The target was a bacterial four helix bundle protein.

Target sequence: MLYKSHLEVPVFKLAHKLTLEIYRATEKFPRSEIYGIISQLRRAMASIPANIVEGFYRKSRKELIQFLIISRGSCGEVRYFLLLSKDLGYVNVDKYLELDSLVEEIHKQLNGWIRSLKAGA

Starting minibinder sequence: SPEERRLERFAAFLAPAMKYRREQLDAFKAELGGRDDEAAIRAFEAKLDEPFFVAFEPVVHQLLRQIDAE

Structure prediction before any mutation:
């Protein structure tokens, strides 16, 4: 299904929600990580909604798929840094599972959208 | 709803910011005259990404402050 605005896109709404939650969670991280894991996690997170928007306003389905794939790759980065944050003790297990579940849902929705675009004209 | 307004503000930043990035990248590629210089394109993209993130972060902090005030 083609959306008329990126505001209607469920995965964009979910990426926005996760962005806010990632920023909130990383506020509690040690300041020694400001240029380390805080920066890396926030930048990886920002790439997800940014590439959804970039792809949405491209002229071709091929280009849209390209940018959705980039967003999907950034989900993997976010998942890694969340795992690392948990293992370093910056995020407790319950919060980690909550955030990771949201990233997984974004990843699944991106996969579904990419698959739909490849199957349709 | 307050959540919908925050989503709209997030999107109101992202759409023009990504449009600007896209226009700059397209102009750079046009100056290459159709040459496929992947290294030059990646280097130019990296130059565009830093100011994007610098602008992105205050927007998110502002949205969080609004949540805290509600």
């Amino acid at each position: 299904m083609l959306y008329k605005s990126h505001l209607e896109v469920p995965v964009f709404k979910l990426a926005h929600k996760l962005t806010l939650e990632i920023y909130r969670a990383t506020e509690k991280f040690p300041r020694s990580e400001i240029y380390g894991i805080i920066s890396q996690l926030r930048r990886a997170m920002a790439s997800i909604p940014a590439n959804i928007v970039e792809g949405f306003y491209r002229k071709s389905r091929k280009e849209l798929i390209q940018f959705l794939i980039i967003s999907r790759g950034s989900c993997g980065e976010v998942r890694y840094f969340l795992l690392l944050s948990k293992d370093l003790g910056y995020v407790n297990v319950d919060k980690y599972l909550e955030l990771d579940s949201l990233v997984e849902e974004i990843h699944k929705q991106l996969n579904g959208w990419i698959r739909s675009l490849k199957a349709g004209a | 709803s307050p959540e919908e307004r925050r989503l709209e503000r997030f999107a109101a930043f992202l759409a023009p910011a990504m449009k600007y990035r896209r226009e700059q990248l397209d102009a750079f590629k046009a100056e290459l005259g159709g040459r496929d210089d992947e290294a030059a394109i990646r280097a130019f993209e990296a130059k565009l990404d830093e100011p994007f993130f610098v602008a992105f972060e205050p927007v998110v902090h502002q949205l969080l402050r609004q949540i805290d005030a509600e």

All structures here are computer models of the binder with its target, and all outcomes are predictions from them, not measurements.

The first mutant was A11E, in the binder's first helix, where Ala11 lay against the target's His6, Leu7 and Phe12. It was predicted to leave the complex about as stable as before and was not kept. Glu11 lost His6 but hydrogen-bonded to the target's Tyr57, perhaps an even trade.

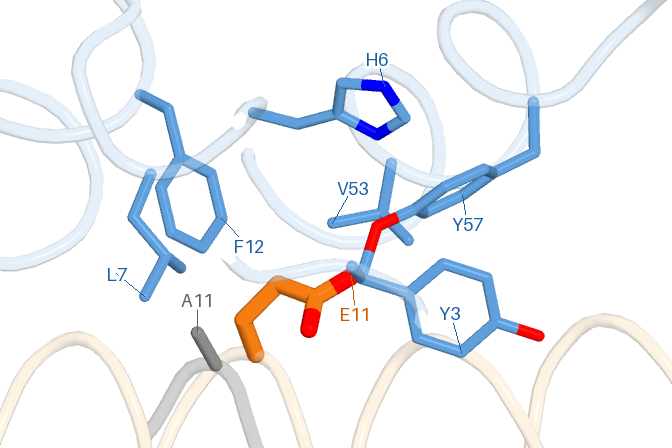
A11E near the target's His6, Leu7, Phe12 and Tyr57, with the old side chain gray, the new one orange and target residues blue. Here and below, any dashes link polar atoms that lie close in one sampled model; the discussion ignores those that don't recur across predictions.

In E8T+R22Q, binder Glu8 had only grazed the target's Leu7, while Arg22 had touched target Arg58 and formed a salt bridge with Glu54. The pair was computed to be strongly unfavorable. Thr8 made no lasting contact, and Gln22 exchanged the salt bridge for a hydrogen bond to Arg58. The binder's second helix also lost contacts with target Thr19 and Tyr23. Losing the charge pair may have mattered, but neither edit was tested alone.

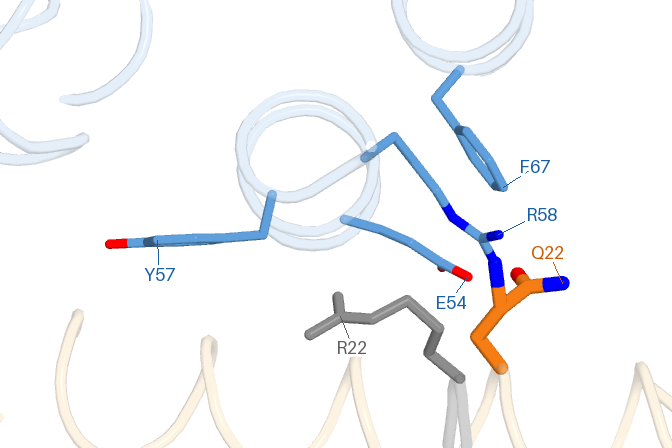
R22Q with the target's Glu54, Tyr57 and Arg58.

L64K changed a second-helix leucine that rested on the target's Leu20, Tyr23 and Arg24. It was predicted to destabilize the complex greatly, and no reliable binding mode emerged. Lysine probably suited neither the nonpolar surface of Leu20 nor the positive charge of Arg24.

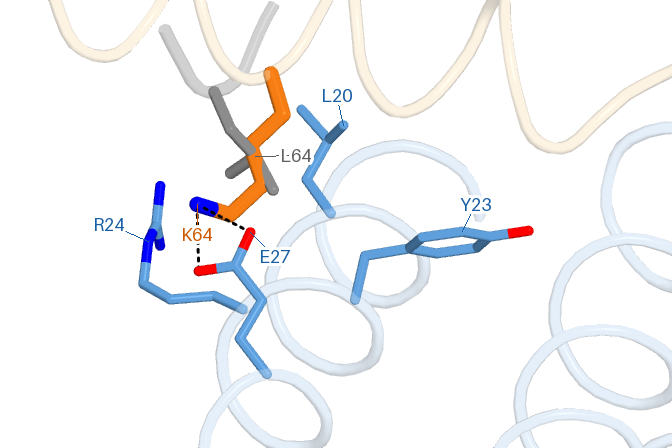
L64K beside the target's Leu20, Tyr23 and Arg24.

F53E replaced a binder ring lying along the target's Arg42 and Arg43. The edit was computed to be highly unfavorable, leaving the binder's placement uncertain. Although an acid might seem a natural partner for arginines, their flat guanidinium groups and aliphatic stems may be better served by an aromatic face.

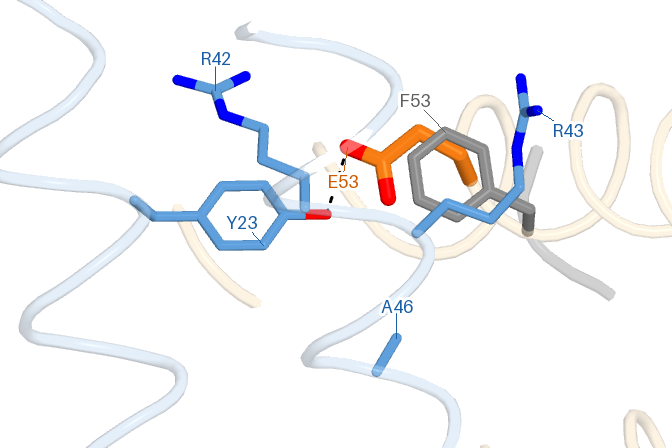
F53E with the target's Arg42, Arg43 and Ala46.

F52Y added a hydroxyl to binder Phe52, which touched the target's Ala50. A large destabilization was predicted, with no dependable model of the complex. The hydroxyl may have lacked room or a polar partner, though the original contact hardly explains so large an effect.

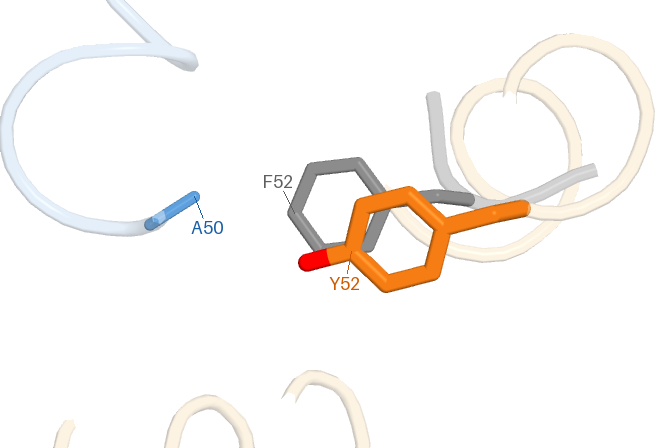
F52Y, laid onto the earlier design's pose, near the target's Ala50.

L7F+E57R altered both helices. Binder Leu7 had nestled among the target's Leu7, Phe12, Lys13 and His16, and binder Glu57 had touched Tyr23 and formed a salt bridge with Arg42. The mutant was computed to be very unfavorable and could not be placed with confidence. Crowding by the ring or the reversed charge could have been responsible.

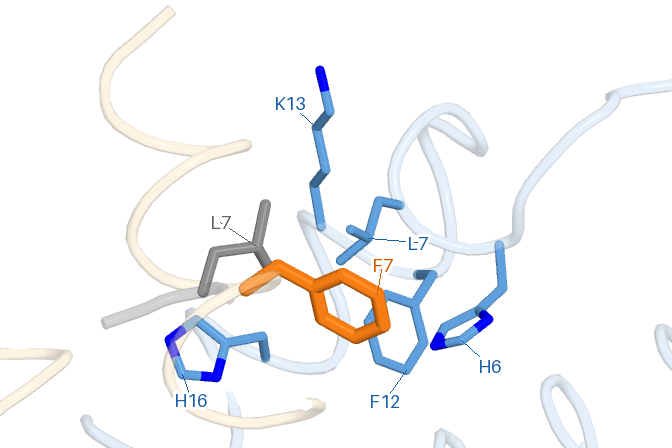
L7F, laid onto the earlier design's pose, among the target's Leu7, Phe12, Lys13 and His16.

Next came E57R alone, replacing the binder's acidic partner for target Arg42. It was predicted to destabilize the complex severely, again without a reliable arrangement. The likely cause was the loss of the salt bridge, compounded by repulsion from Arg42. Since this edit was enough by itself, the effect of L7F remained unknown.

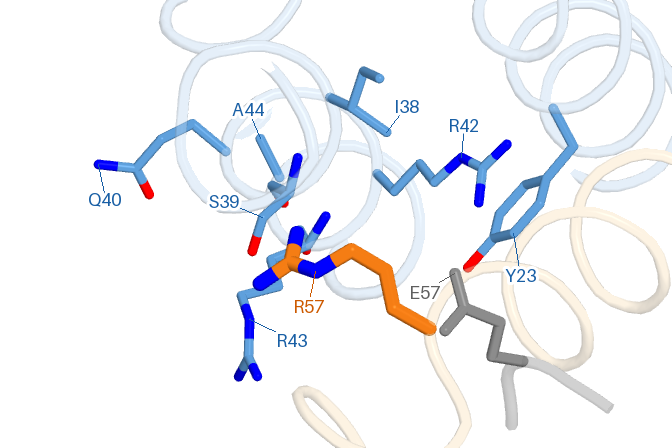
E57R, laid onto the earlier design's pose, near the target's Tyr23, Arg42 and Arg43.

L7M put methionine in place of the binder leucine surrounded by target Leu7, Phe12, Lys13 and His16. This was computed to be strongly unfavorable, and the binding mode became uncertain. Both side chains are nonpolar, so the site may depend on leucine's particular shape.

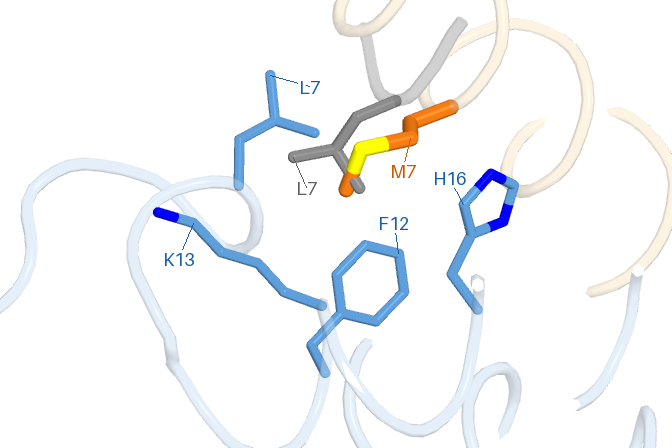
L7M with the target's Leu7, Phe12, Lys13 and His16.

L64Y+I67W introduced aromatic rings near the end of the second helix. Binder Leu64 had covered the target's Leu20, Tyr23 and Arg24, while Ile67 had only brushed Leu20 and Arg24. The prediction was a much less stable complex, with no trustworthy pose. The added bulk may have held the helix off the target, but the edits' effects could not be separated.

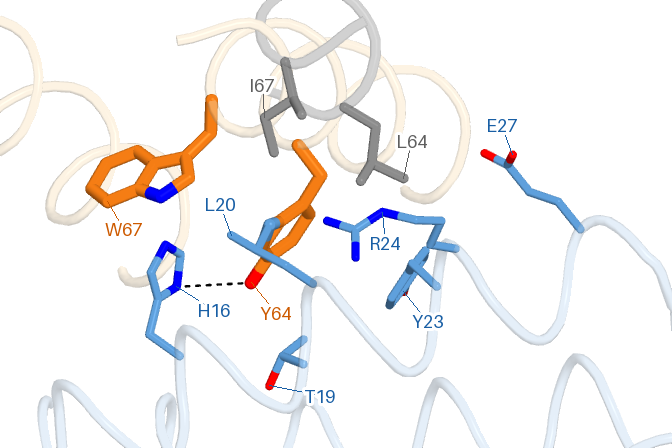
L64Y+I67W near the target's Leu20, Tyr23 and Arg24.

L14M changed a first-helix leucine that met the target's Phe12, Pro49, Ala50 and Val53. It was computed to be unfavorable. Met14 kept only Ala50, and binder Phe52, Val60 and His61 lost their contacts with target Ala50, Thr19 and Tyr23, respectively. An unbranched chain may have seated the binder less well on this nonpolar patch.

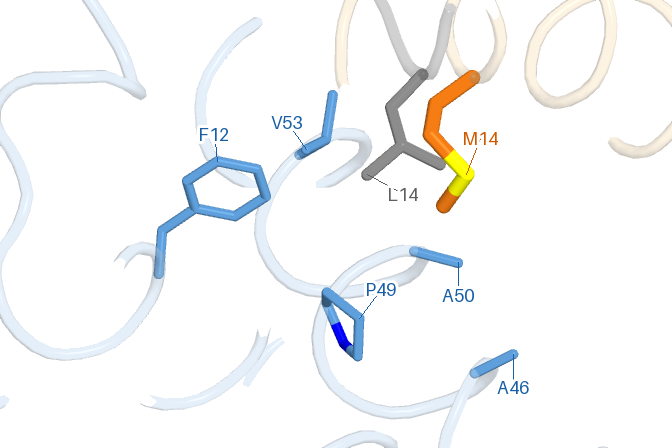
L14M with the target's Phe12, Pro49, Ala50 and Val53.

L7M+E57L replaced both the binder leucine beside target Phe12 and the glutamate paired with target Arg42. It was predicted to destabilize the complex heavily and gave no credible placement. L7M alone had done the same, so the cost of E57L was unclear, although leucine cannot form a salt bridge.

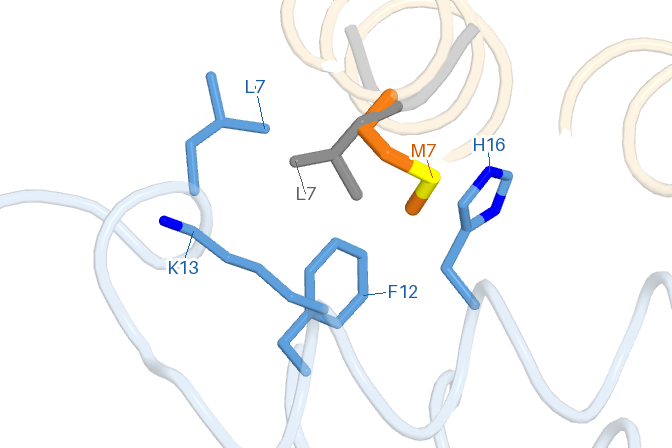
L7M, laid onto the earlier design's pose, near the target's Leu7, Phe12, Lys13 and His16.

E8R+A12E was made on the first helix, where binder Glu8 skimmed the target's Leu7 and Ala12 had no persistent target contact. The pair was predicted to stabilize the complex and replaced the starting sequence as the best design so far. Arg8 still only skimmed Leu7, and Glu12 stayed clear of the target, so the contacts did not explain the gain. Opposite charges a turn apart may have steadied the helix.

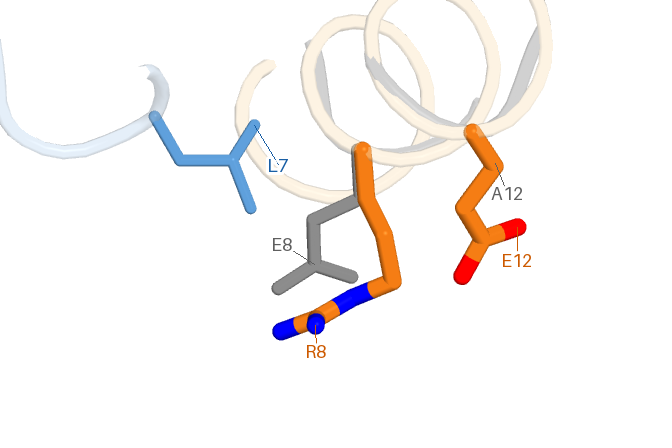
E8R+A12E near the target's Leu7.

On that background, V60I enlarged a binder valine that sat against the target's Thr19 and Tyr23. The edit was computed to be highly unfavorable, and no convincing complex was obtained. The fit there may be too close for even one more carbon.

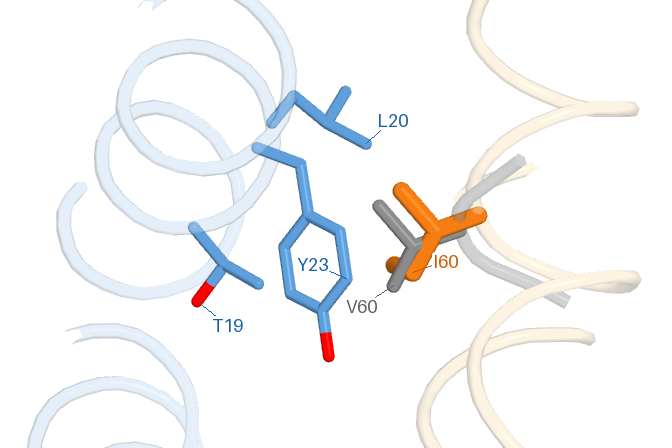
V60I beside the target's Thr19, Leu20 and Tyr23.

P16A replaced a first-helix proline that made no regular contact with the target. It was predicted to stabilize the complex and joined E8R+A12E in the best design so far. Ala16 made no regular contact either. Proline lacks the amide hydrogen used in helical hydrogen bonding, so alanine plausibly gave a more regular helix.

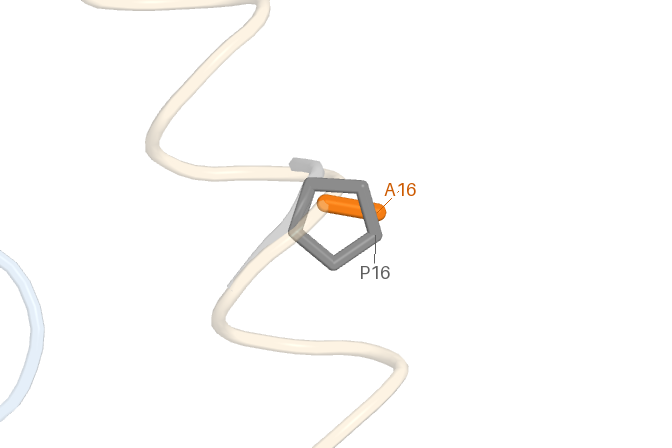
P16A, with no target residue close enough to be drawn.

A11L returned to binder Ala11, which in the best design so far touched the target's His6, Leu7 and Phe12 and made a backbone hydrogen bond to His6. The mutant was computed to be very unfavorable, with no well-defined binding mode. Leucine branches closer to the backbone than the tolerated glutamate and cannot hydrogen-bond to target Tyr57, so it may simply have crowded the site.

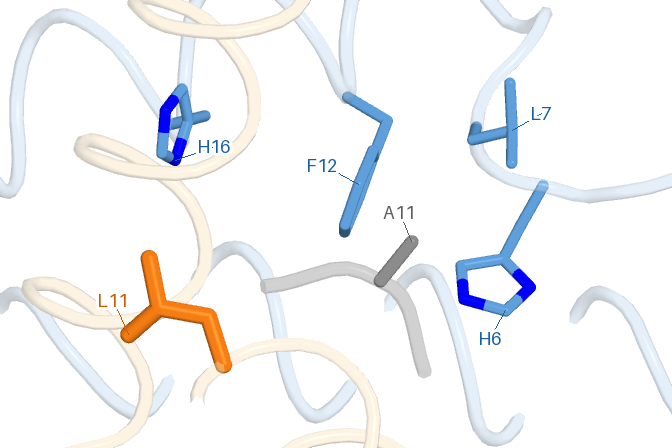
A11L, laid onto the earlier design's pose, near the target's His6, Leu7 and Phe12.

In A15L+F56H, binder Ala15 had lightly touched the target's His6 and Val53, and Phe56 had lain against Thr19, Tyr23 and Ala46. A large destabilization was predicted, and the binder's position was left in doubt. Histidine may have been too small and polar to replace the phenyl ring, or leucine too bulky, but neither edit was isolated.

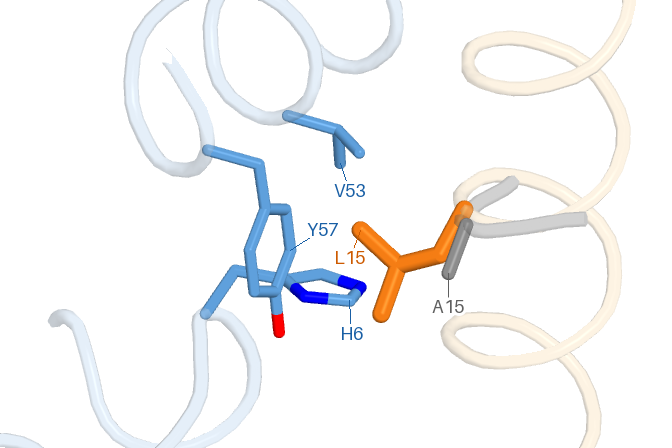
A15L, laid onto the earlier design's pose, near the target's His6, Val53 and Tyr57.

P51E changed a second-helix proline with no lasting target contact. It was computed to be favorable and was added to the best design so far. Glu51 also stayed off the target. The benefit may have come from the binder's own helix, or from added negative charge in the general region of target Arg42 and Arg43.

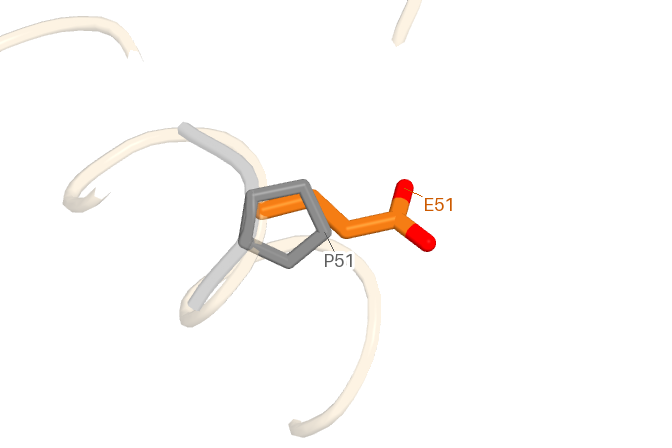
P51E, with no target residue near enough to be shown.

L14I swapped in an isomer of the binder leucine touching the target's Phe12, Pro49, Ala50 and Val53. Predicted stability was essentially unchanged, and leucine stayed. Ile14 retained only Val53, while binder Arg22 no longer sat close to the like-charged target Arg58. That relief may have offset the lost packing, or a branched side chain reaching Val53, which methionine had missed, may be enough.

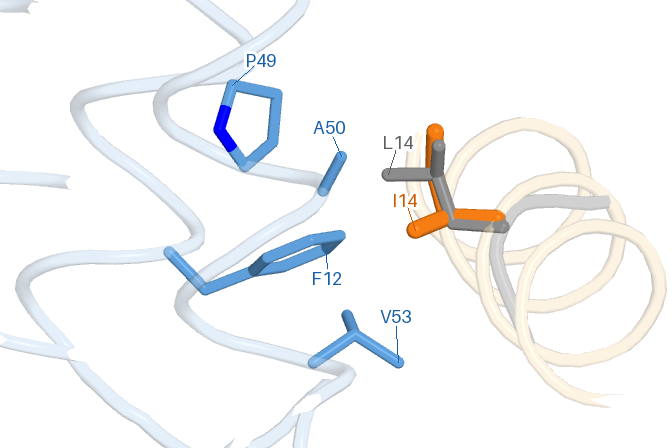
L14I with the target's Phe12, Pro49, Ala50 and Val53.

L7Y+F53D replaced binder Leu7, set among the target's Leu7, Phe12, Lys13 and His16, and binder Phe53, lying on Arg42 and Arg43. The pair was computed to be strongly unfavorable. Tyr7 kept leucine's contacts and hydrogen-bonded to the backbone of target Leu7, but Asp53 touched only Arg43. Binder Glu50 lost its salt bridge to Arg43, Glu57 its hydrogen bond to Tyr23, and Met18 its contact with Glu54. The earlier F53E result made the lost ring a likely cause, though a cost from L7Y could not be excluded.

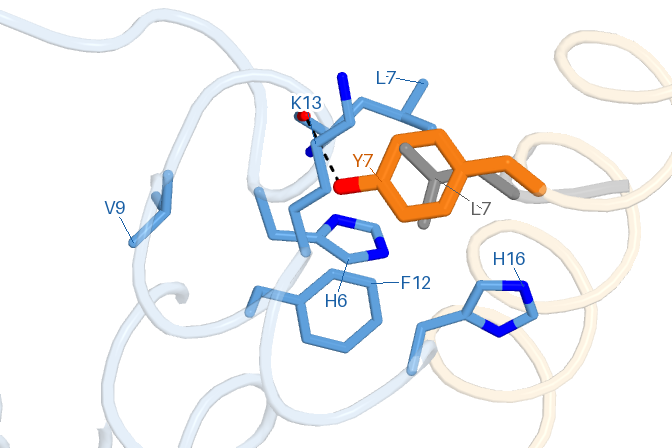
L7Y among the target's Leu7, Phe12, Lys13 and His16.

The best design overall carried E8R+A12E+P16A+P51E. It was predicted to form a much more stable complex than the starting design, with a confidently modelled interface.

Final sequence: SPEERRLRRFAEFLAAAMKYRREQLDAFKAELGGRDDEAAIRAFEAKLDEEFFVAFEPVVHQLLRQIDAE

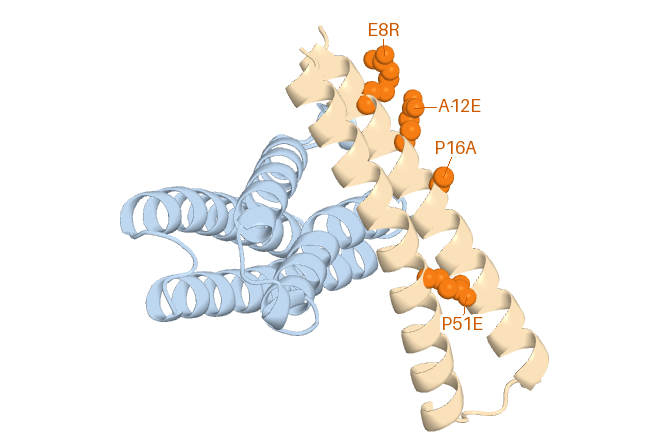
The final complex, with the target pale blue, the binder pale orange and the side chains that differ from the start as orange spheres.

The predictions favored a closely fitted nonpolar face with charged partners around it. On the binder's first helix, that meant Leu7 and the unvaried Phe10 against target Phe12 and His16, alanine at 11 (with glutamate tolerated), and leucine or isoleucine at 14 against Val53. On the second, it meant Phe52 at target Ala50, Phe53 along Arg42 and Arg43, Phe56 and the small Val60 at Thr19 and Tyr23, and Leu64 at Leu20. Binder Glu57 paired with target Arg42, and modelled salt bridges also joined binder Arg22, Glu50 and Asp68 to target Glu54, Arg43 and Arg24, respectively, though these were not tested singly.

The predictions disfavored charged replacements for Phe53 or Leu64, a positive charge at 57, methionine at 7 or 14, leucine at 11, and even small additions at 52 or 60. The computed gains came from the edge of the interface or outside it, through replacing helical prolines and placing opposite charges a turn apart while keeping the main contact residues.